# Fitting a minibinder to an SRPBCC family protein

How do you cover a greasy patch of protein while satisfying the charges around it? This site on an SRPBCC family protein from Bacteroidota mixes flexible methionines, flat phenylalanines and rigid prolines with lysines and aspartates. A binder has to negotiate both shape and polarity.

The target sequence: MNIETNHQLINANQEEVYNFLMDMNNFKQLFPQDKIDNWESTKENCTMKVKSMGSFGLKRVASTANSLIYLDSYGKTPFKFTLNIFLSEKESNSCETYLVFEGDINPFMKMMIEKPLSDFFNSLVKRLAKIHL

The starting minibinder, 75 residues long: SLEERIKFLVDEAEQAGILGILAMDGWTPKQTRESIEILENHKKQLIDLAPDNPDVQEQVRKIDKALAQLRAALQ

Predicted starting complex, target first:
């Protein structure tokens, strides 16, 4: 299953957004606090528990300065996925940011979750836009 | 092998639970009921396969907690 978020305009330049996202301790602010527990992170990875179920984790595996961050599933996550971050400069004070999720999702779940999961990933970039960098 | 089947079903059930909790705010009542059915079926499959296996028992506890959240959302 492949999900591309809306291309969200961020009121910060490309370098500021990139540097913020390169520190994965900052990812906590992007996730919905009402659904996650037990946040743990370093500059290079993060893990959390989704309430009552299991672990969800991300690790940075590669990056291209100011433009791309490649994240893989990490830890005891029960399925393999990637979550890649794309950045492009629009104006001197703004950056366009979007996420691309690719996951090995159970086919029986795909029809039910694709739209709501797209909404979930879109909420992450919207939260990024609300953060004062 | 039996161990491989247990791991597969545990992983499938945990995936469904995680994605269900993340997606549930965007679901209609019909979609919420469908997710409940999926988790109930995962629970049944795990119990039928290996009711005394510790990993099955732990996954069933997780499923029951997710079901409680989904059922509460219908009310």
């Amino acid at each position: 299953m492949n999900i591309e978020t809306n291309h969200q305009l961020i009121n910060a330049n490309q370098e500021e957004v990139y540097n913020f996202l390169m520190d994965m301790n900052n990812f906590k602010q992007l996730f919905p606090q009402d659904k996650i527990d037990n946040w743990e992170s370093t500059k290079e990875n993060c893990t959390m528990k989704v309430k009552s179920m299991g672990s969800f984790g991300l690790k940075r595996v590669a990056s291209t300065a100011n433009s791309l961050i490649y994240l893989d599933s990490y830890g005891k996550t029960p399925f393999k996925f990637t979550l890649n971050i794309f950045l492009s400069e629009k104006e001197s004070n703004s950056c366009e940011t979007y996420l691309v999720f690719e996951g090995d999702i159970n086919p029986f779940m795909k029809m039910m979750i694709e739209k709501p999961l797209s909404d979930f990933f879109n909420s992450l970039v919207k939260r990024l836009a609300k953060i004062h960098l | 092998s039996l161990e491989e089947r247990i791991k597969f079903l545990v992983d499938e059930a945990e995936q469904a639970g995680i994605l269900g909790i993340l997606a549930m705010d965007g679901w209609t009542p019909k979609q919420t009921r469908e997710s409940i059915e999926i988790l109930e079926n995962h629970k049944k499959q795990l119990i039928d396969l290996a009711p005394d296996n510790p990993d099955v028992q732990e996954q069933v506890r997780k499923i029951d907690k997710a079901l409680a959240q989904l059922r509460a959302a219908l009310q």

The starting model placed the binder's first helix along the site, with support from the following loop and the second and third helices. At each step, a script made a few swaps in the best design so far, which I call the reference. All structures and binding effects here were computed, and would need experiments to confirm them.

## Step 1: D11N/A16G/L19R

D11N/A16G/L19R was predicted to render the binder far less potent than the reference. On the first helix, L19 had nestled among target residues F79, I105, I113 and L117, while A16 met the target's M109 and D11 grazed its P78. The variant could not be placed reliably. Burying a charge and loosening the helix with glycine were both plausible costs.

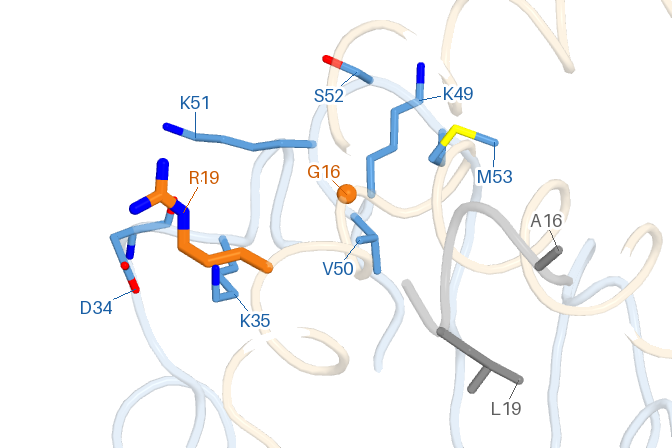
L19R and A16G on the earlier pose, with old side chains gray, new ones orange, and target residues including K35, V50 and M53 blue. These views use one predicted model apiece and draw its polar contacts as dashes; the text goes by what most predictions agree on, which may be fewer bonds.

## Step 2: D11S/Q15F/E34I

Relative to the reference, D11S/Q15F/E34I made the modelled interaction weaker. The binder's Q15 had hydrogen-bonded to the target backbone at D104 and N106, which a phenylalanine side chain cannot do. Its second-helix E34 had leaned on target M112. Without a trustworthy new pose, the cause stayed uncertain.

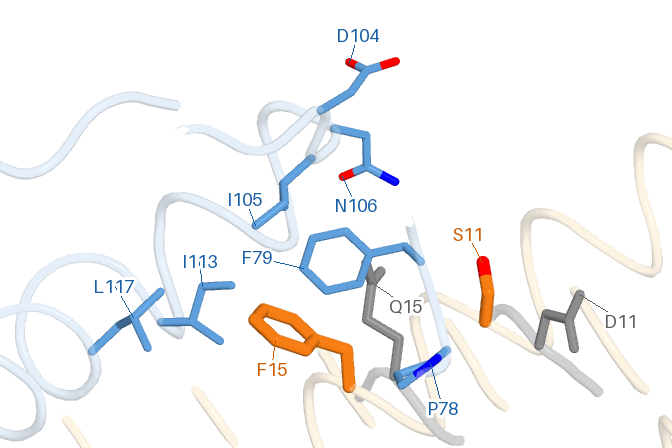
Q15F and D11S beside target P78, F79, D104 and N106.

## Step 3: E12D/D25F

When E12D/D25F entered the reference, predicted binding declined sharply. Binder E12 had hydrogen-bonded to target N106, and the loop's D25 had formed a salt bridge with target K35, despite sitting near the target's like-charged D34. No clear pose emerged, but shortening one acid and removing the other may have cost both links.

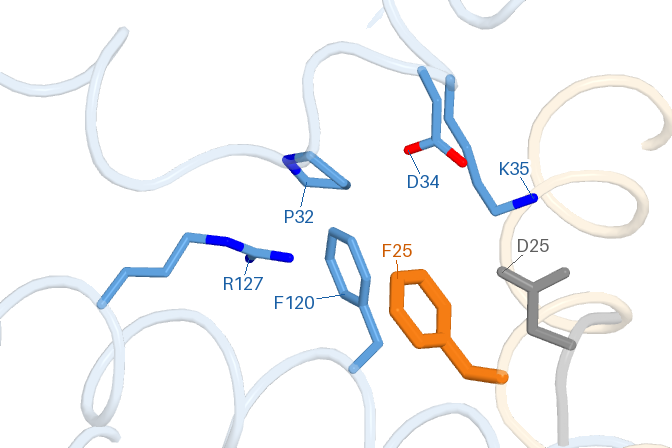
D25F on the earlier pose, near target D34, K35 and R127.

## Step 4: I18L/L22F

The I18L/L22F variant was expected to bind far less tightly than the reference. First-helix residues I18 and L22 had both touched target V50, with L22 also reaching target F120. The swaps kept both positions hydrophobic, so I suspect branching or bulk mattered, though the new geometry was unresolved.

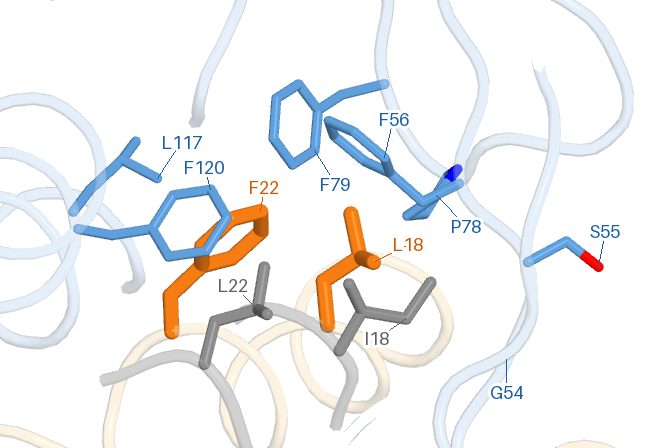
I18L and L22F among target G54, F56, P78 and F120.

## Step 5: Q15R/K62R

As I read the prediction, Q15R/K62R was a large loss for binding. Both binder residues had hydrogen-bonded to target backbone, Q15 at D104 and N106, and third-helix K62 at M53. Arginine also donates hydrogen bonds, but its longer reach may have fitted poorly. There was no dependable pose to check.

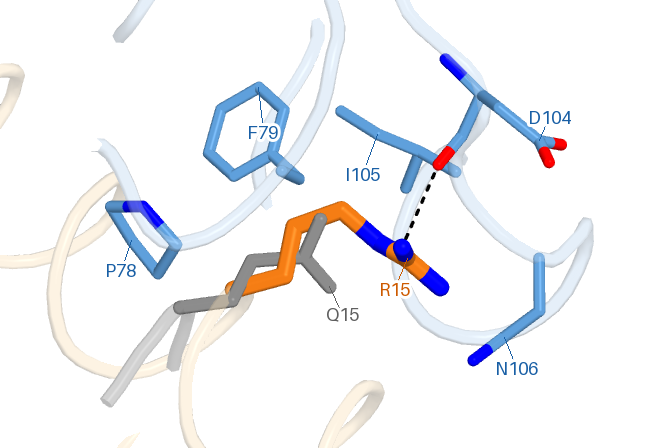
Q15R near target F79, D104 and N106.

## Step 6: Q15V/L19I/M24W

Q15V/L19I/M24W was predicted to leave the binder less potent than the reference. Valine could not reproduce the hydrogen bonds of binder Q15, isoleucine reshaped the hydrophobic contact at 19, and tryptophan added bulk where M24 had only brushed target K35. The variant's placement was too uncertain to separate these first-helix effects.

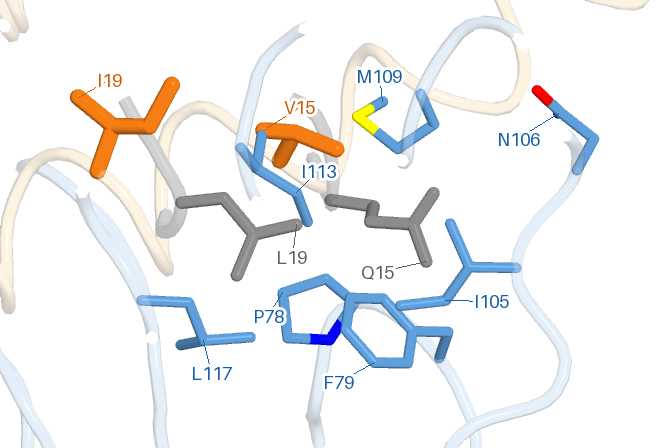
Q15V and L19I beside target F79, I105, I113 and L117.

## Step 7: A13V/Q31W

Compared with the reference, A13V/Q31W weakened the computed interaction. The binder's A13, on the first helix, and Q31, on the second, had only skimmed target M53 and M112, respectively. Such marginal contacts did not explain the decline, and the variant had no convincing pose.

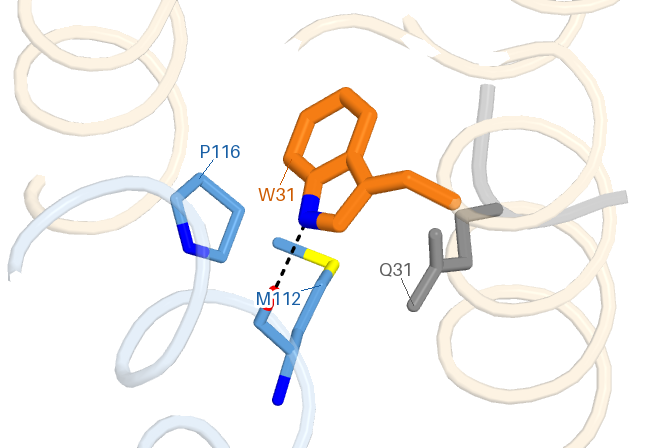
Q31W near target M112 and P116.

## Step 8: E12R/L22E/I38M

With E12R/L22E/I38M in the reference, predicted binding fell steeply. Binder L22 had rested against target V50 and F120, probably poor company for glutamate. The binder also reversed its charge at 12 and changed its second-helix contact with target M109 and M112. With no reliable pose, any of these could have contributed.

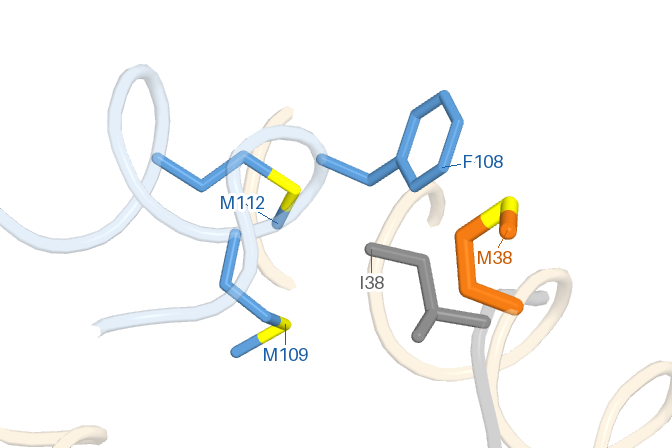
I38M on the earlier pose, beside target F108, M109 and M112.

## Step 9: A16Y/I21Q

The A16Y/I21Q variant was expected to hold the target less tightly than the reference did. Tyrosine may have crowded the spot where the binder's small A16 met target M109, while glutamine put a polar group where I21 had touched target V50. The new arrangement remained uncertain.

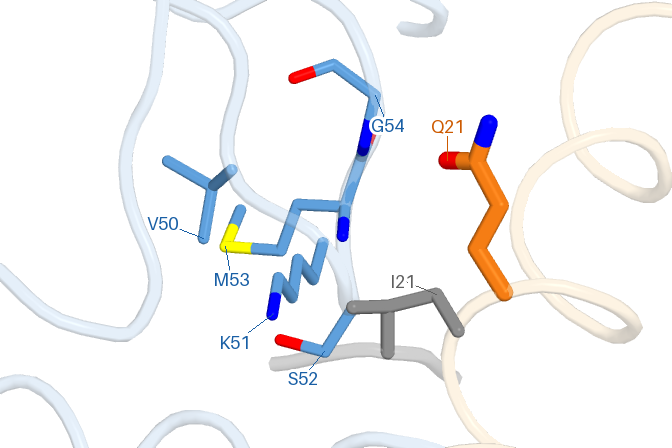
I21Q alongside target residues V50 through G54.

## Step 10: A13I/K62L

To my eye, A13I/K62L was a loss for predicted binding. Binder K62 had both lain against target M53 and hydrogen-bonded to its backbone, and leucine could offer only the packing. Isoleucine at binder position 13 added bulk near the same methionine. Either might have hurt, but no firm pose was available.

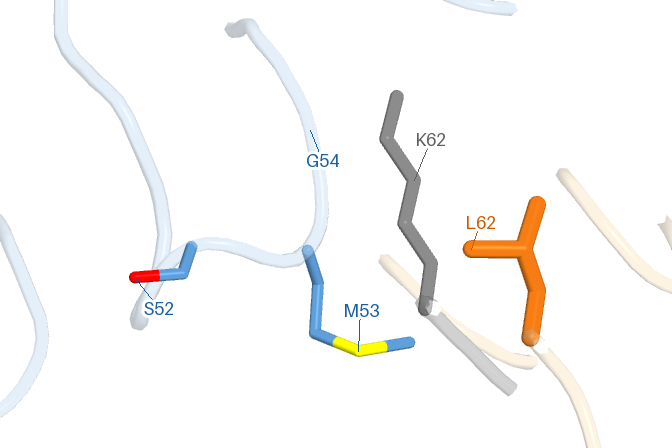
K62L beside target S52, M53 and G54.

## Step 11: E12L/G20I

E12L/G20I was predicted to render the binder far more potent than the reference. Where binder E12 had hydrogen-bonded to target N106, L12 settled against target M109, M112 and I113. Farther along the first helix, I20 reached target P116, whereas glycine had made no lasting contact.

The pose shifted too. Binder F8 picked up target F108 and M109, and binder L9 met target M112, while some old contacts disappeared, including binder Q15's bond to the target's D104 backbone. Covering more nonpolar surface probably outweighed those losses, though neither swap was tested alone. This variant became the reference.

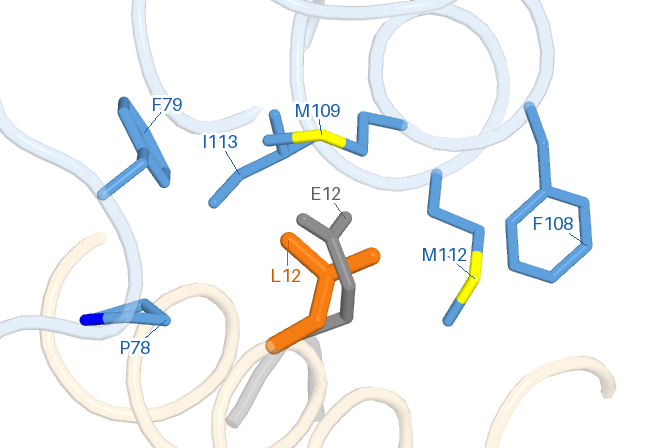
E12L near target M109, M112 and I113, with the old binder laid onto the new pose.

## Step 12: Q15F/W27F/H42A

Relative to the new reference, Q15F/W27F/H42A made the modelled interaction stronger. Binder Q15 had been touching target P78 and I113, whereas F15 sat among target F56, P78, F79, F81 and L117. The loop's F27 kept contact with target D119, and second-helix A42 stayed against target M112 without histidine's hydrogen bond.

The aromatic cluster looked like a natural home for phenylalanine. Q15F had also been in the unsuccessful step 2, so the shifted pose or the different accompanying swaps may have mattered. All three swaps joined E12L/G20I in the reference.

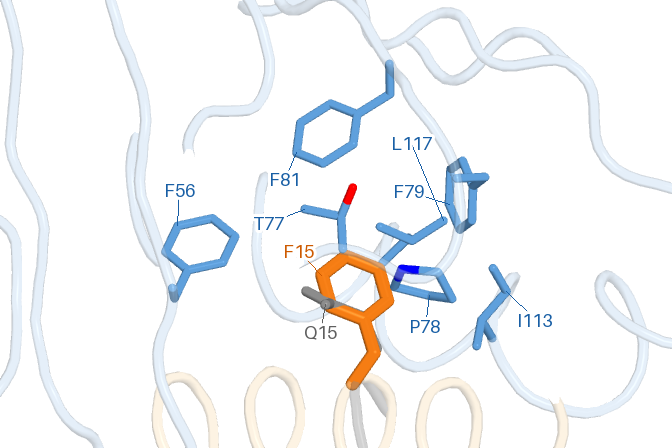
Q15F among target F56, P78, F79, F81 and L117.

## Step 13: L12R/F27N

When L12R/F27N was introduced into the reference, predicted binding declined. Binder L12 had spanned target P78, F108, M109, M112 and I113, but arginine retained only M109. In the loop, N27 scarcely reached target D119. Trading hydrophobic side chains for polar ones apparently thinned the packing at both spots.

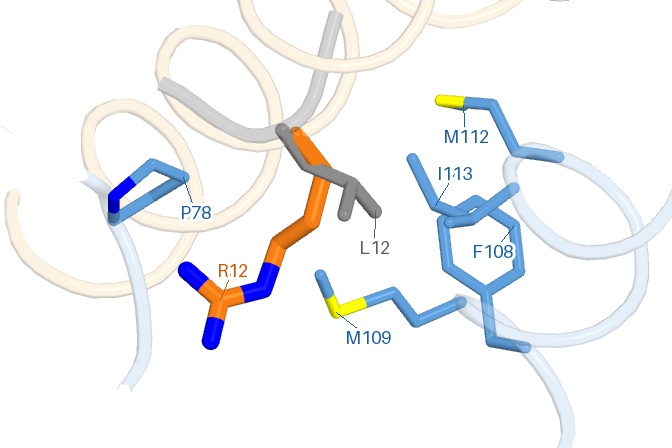
L12R beside target P78, F108, M109, M112 and I113.

## Step 14: L12W/L19I/Q59L

The L12W/L19I/Q59L variant was expected to bind far less tightly than the reference. Binder W12 reached target F79 and I105 but gave up P78, F108 and M112, and the binder's F8 and L9 also lost target F108. Binder I19 kept leucine's partners and L59 stayed peripheral, so I suspect the large ring disturbed the start of the first helix.

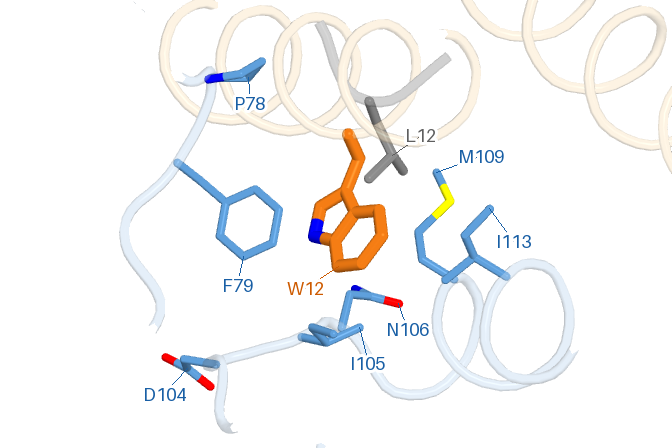
L12W among target F79, I105, M109 and I113.

## Step 15: E34Q/K62H

The way I see it, E34Q/K62H was a non-event for predicted binding. The binder lost E34's salt bridge to target K115, while H62 preserved the bond to the target's M53 backbone and added contact with its S52. These changes were either minor or mutually cancelling, and the reference stayed as it was.

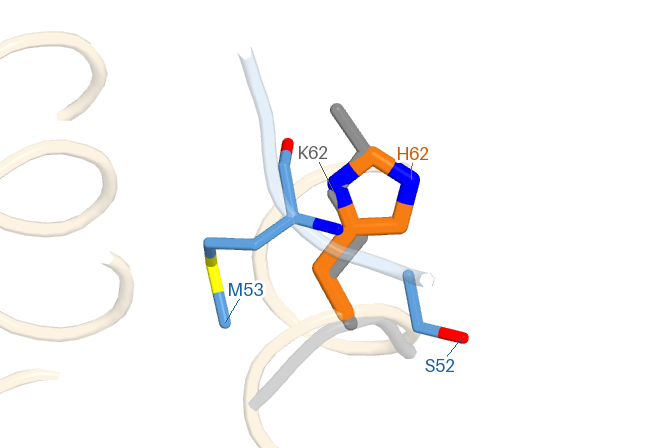
K62H next to target S52 and M53.

## Step 16: F15D/L19Q

F15D/L19Q was predicted to make the binder far less potent than the reference. Binder F15 had occupied the aromatic cluster, and L19 had covered target P116, L117 and F120. The variant adopted a different pose, with D15 hydrogen-bonding to target N106 and Q19 to the target backbone at D104 and N106. Those bonds apparently could not repay the lost hydrophobic burial.

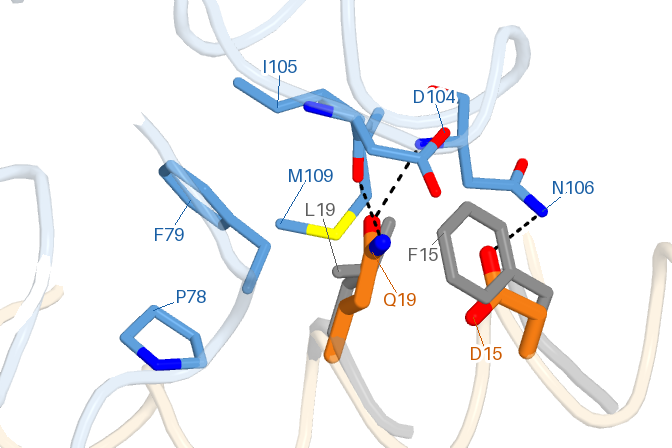
F15D and L19Q near target D104, N106 and M109, with the old binder laid onto the new pose.

## Step 17: L12Y/G17W/Q31Y

Against the reference, L12Y/G17W/Q31Y made the computed interaction much weaker. Binder Y12 bonded to the target's N106 backbone but left its F108 and M112, and binder F8 and L9 again lost F108. Binder W17 lay against target M53, while Y31 touched target D119 without glutamine's hydrogen bond. The resemblance to step 14 suggested that large rings fit position 12 poorly.

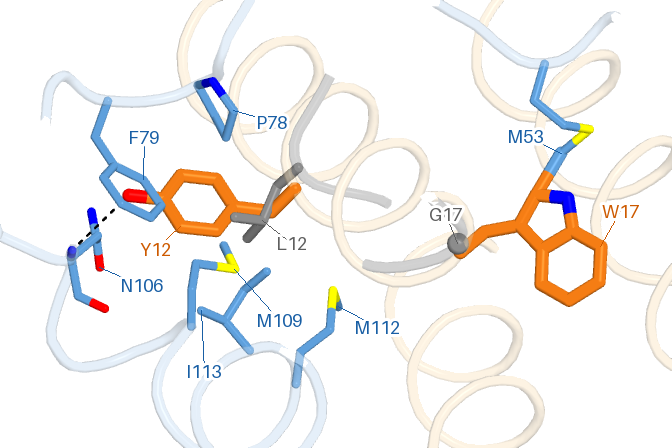
L12Y and G17W with target M53, F79, N106 and M109.

## Step 18: F8L/I18E/L19Q

Once F8L/I18E/L19Q went into the reference, predicted binding dropped. Binder L8 lost phenylalanine's hold on target F108 and M109. Binder E18 hydrogen-bonded to the target backbone at G54 and S55 but no longer met F56, while binder Q19 kept leucine's neighbours. Shedding water from these polar groups may have cost more than their contacts returned.

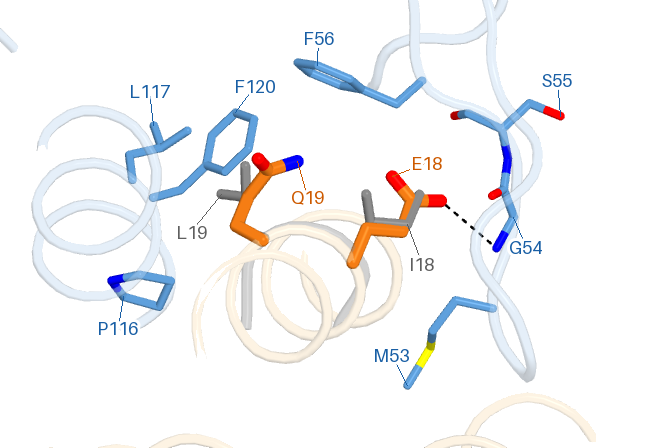
I18E and L19Q near target G54, S55, L117 and F120.

## Step 19: Q45A/Q59E

The Q45A/Q59E variant was expected to bind about as tightly as the reference. Alanine removed the second helix's contact between Q45 and target F108, and third-helix position 59 remained at the fringe of target M53. Neither glutamine seemed essential, and the swaps were not carried forward.

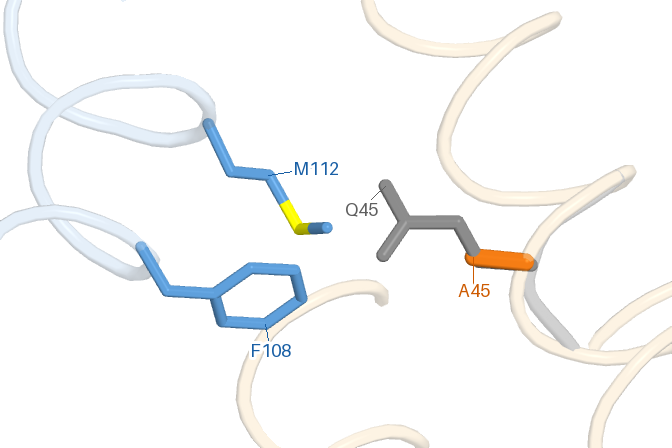
Q45A beside target F108 and M112.

## The final design: E12L/Q15F/G20I/W27F/H42A

The best design overall was the one from step 12, with a confidently modelled interface and far better predicted binding than the start.

Its sequence: SLEERIKFLVDLAEFAGILIILAMDGFTPKQTRESIEILENAKKQLIDLAPDNPDVQEQVRKIDKALAQLRAALQ

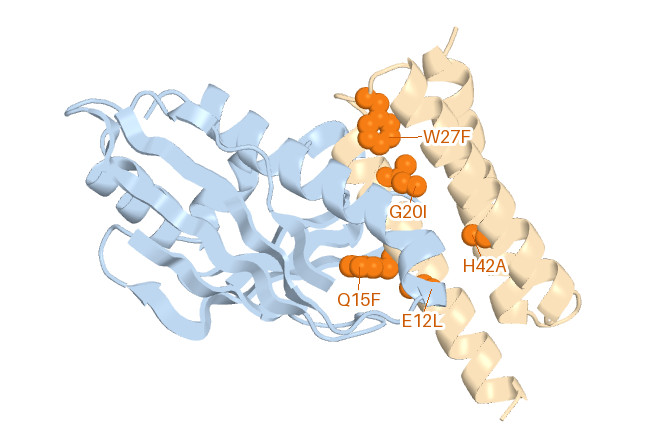
The final complex, with the target pale blue, the binder pale orange and the side chains of E12L/Q15F/G20I/W27F/H42A as orange spheres.

## What this target wants

The predictions favored a continuous hydrophobic face on the binder's first helix. That meant an aromatic F8 against target F108 and M109, a medium-sized aliphatic L12 beside target M109, M112 and I113, and F15 in the target's phenylalanine cluster. Aliphatic I18, L19, I20 and L22 extended the face across target V50, P116, L117 and F120. Since swaps always came in groups, these individual preferences remain inferences.

Around that face, the favored design paired binder D11 and E14 with target K76, and binder D25 with target K35 and R127. Binder positions 34, 45 and 59 looked more forgiving, and 62 accepted a histidine that kept its hydrogen bond to the target backbone.

The predictions disfavored variants with charged or polar side chains at binder positions 12, 15, 18, 19 or 22, and those with large rings at 12. Even hydrophobic replacements at 18, 19 and 22 appeared only in losing combinations. At this site, the models preferred well-fitted nonpolar packing to new hydrogen bonds gained at its expense.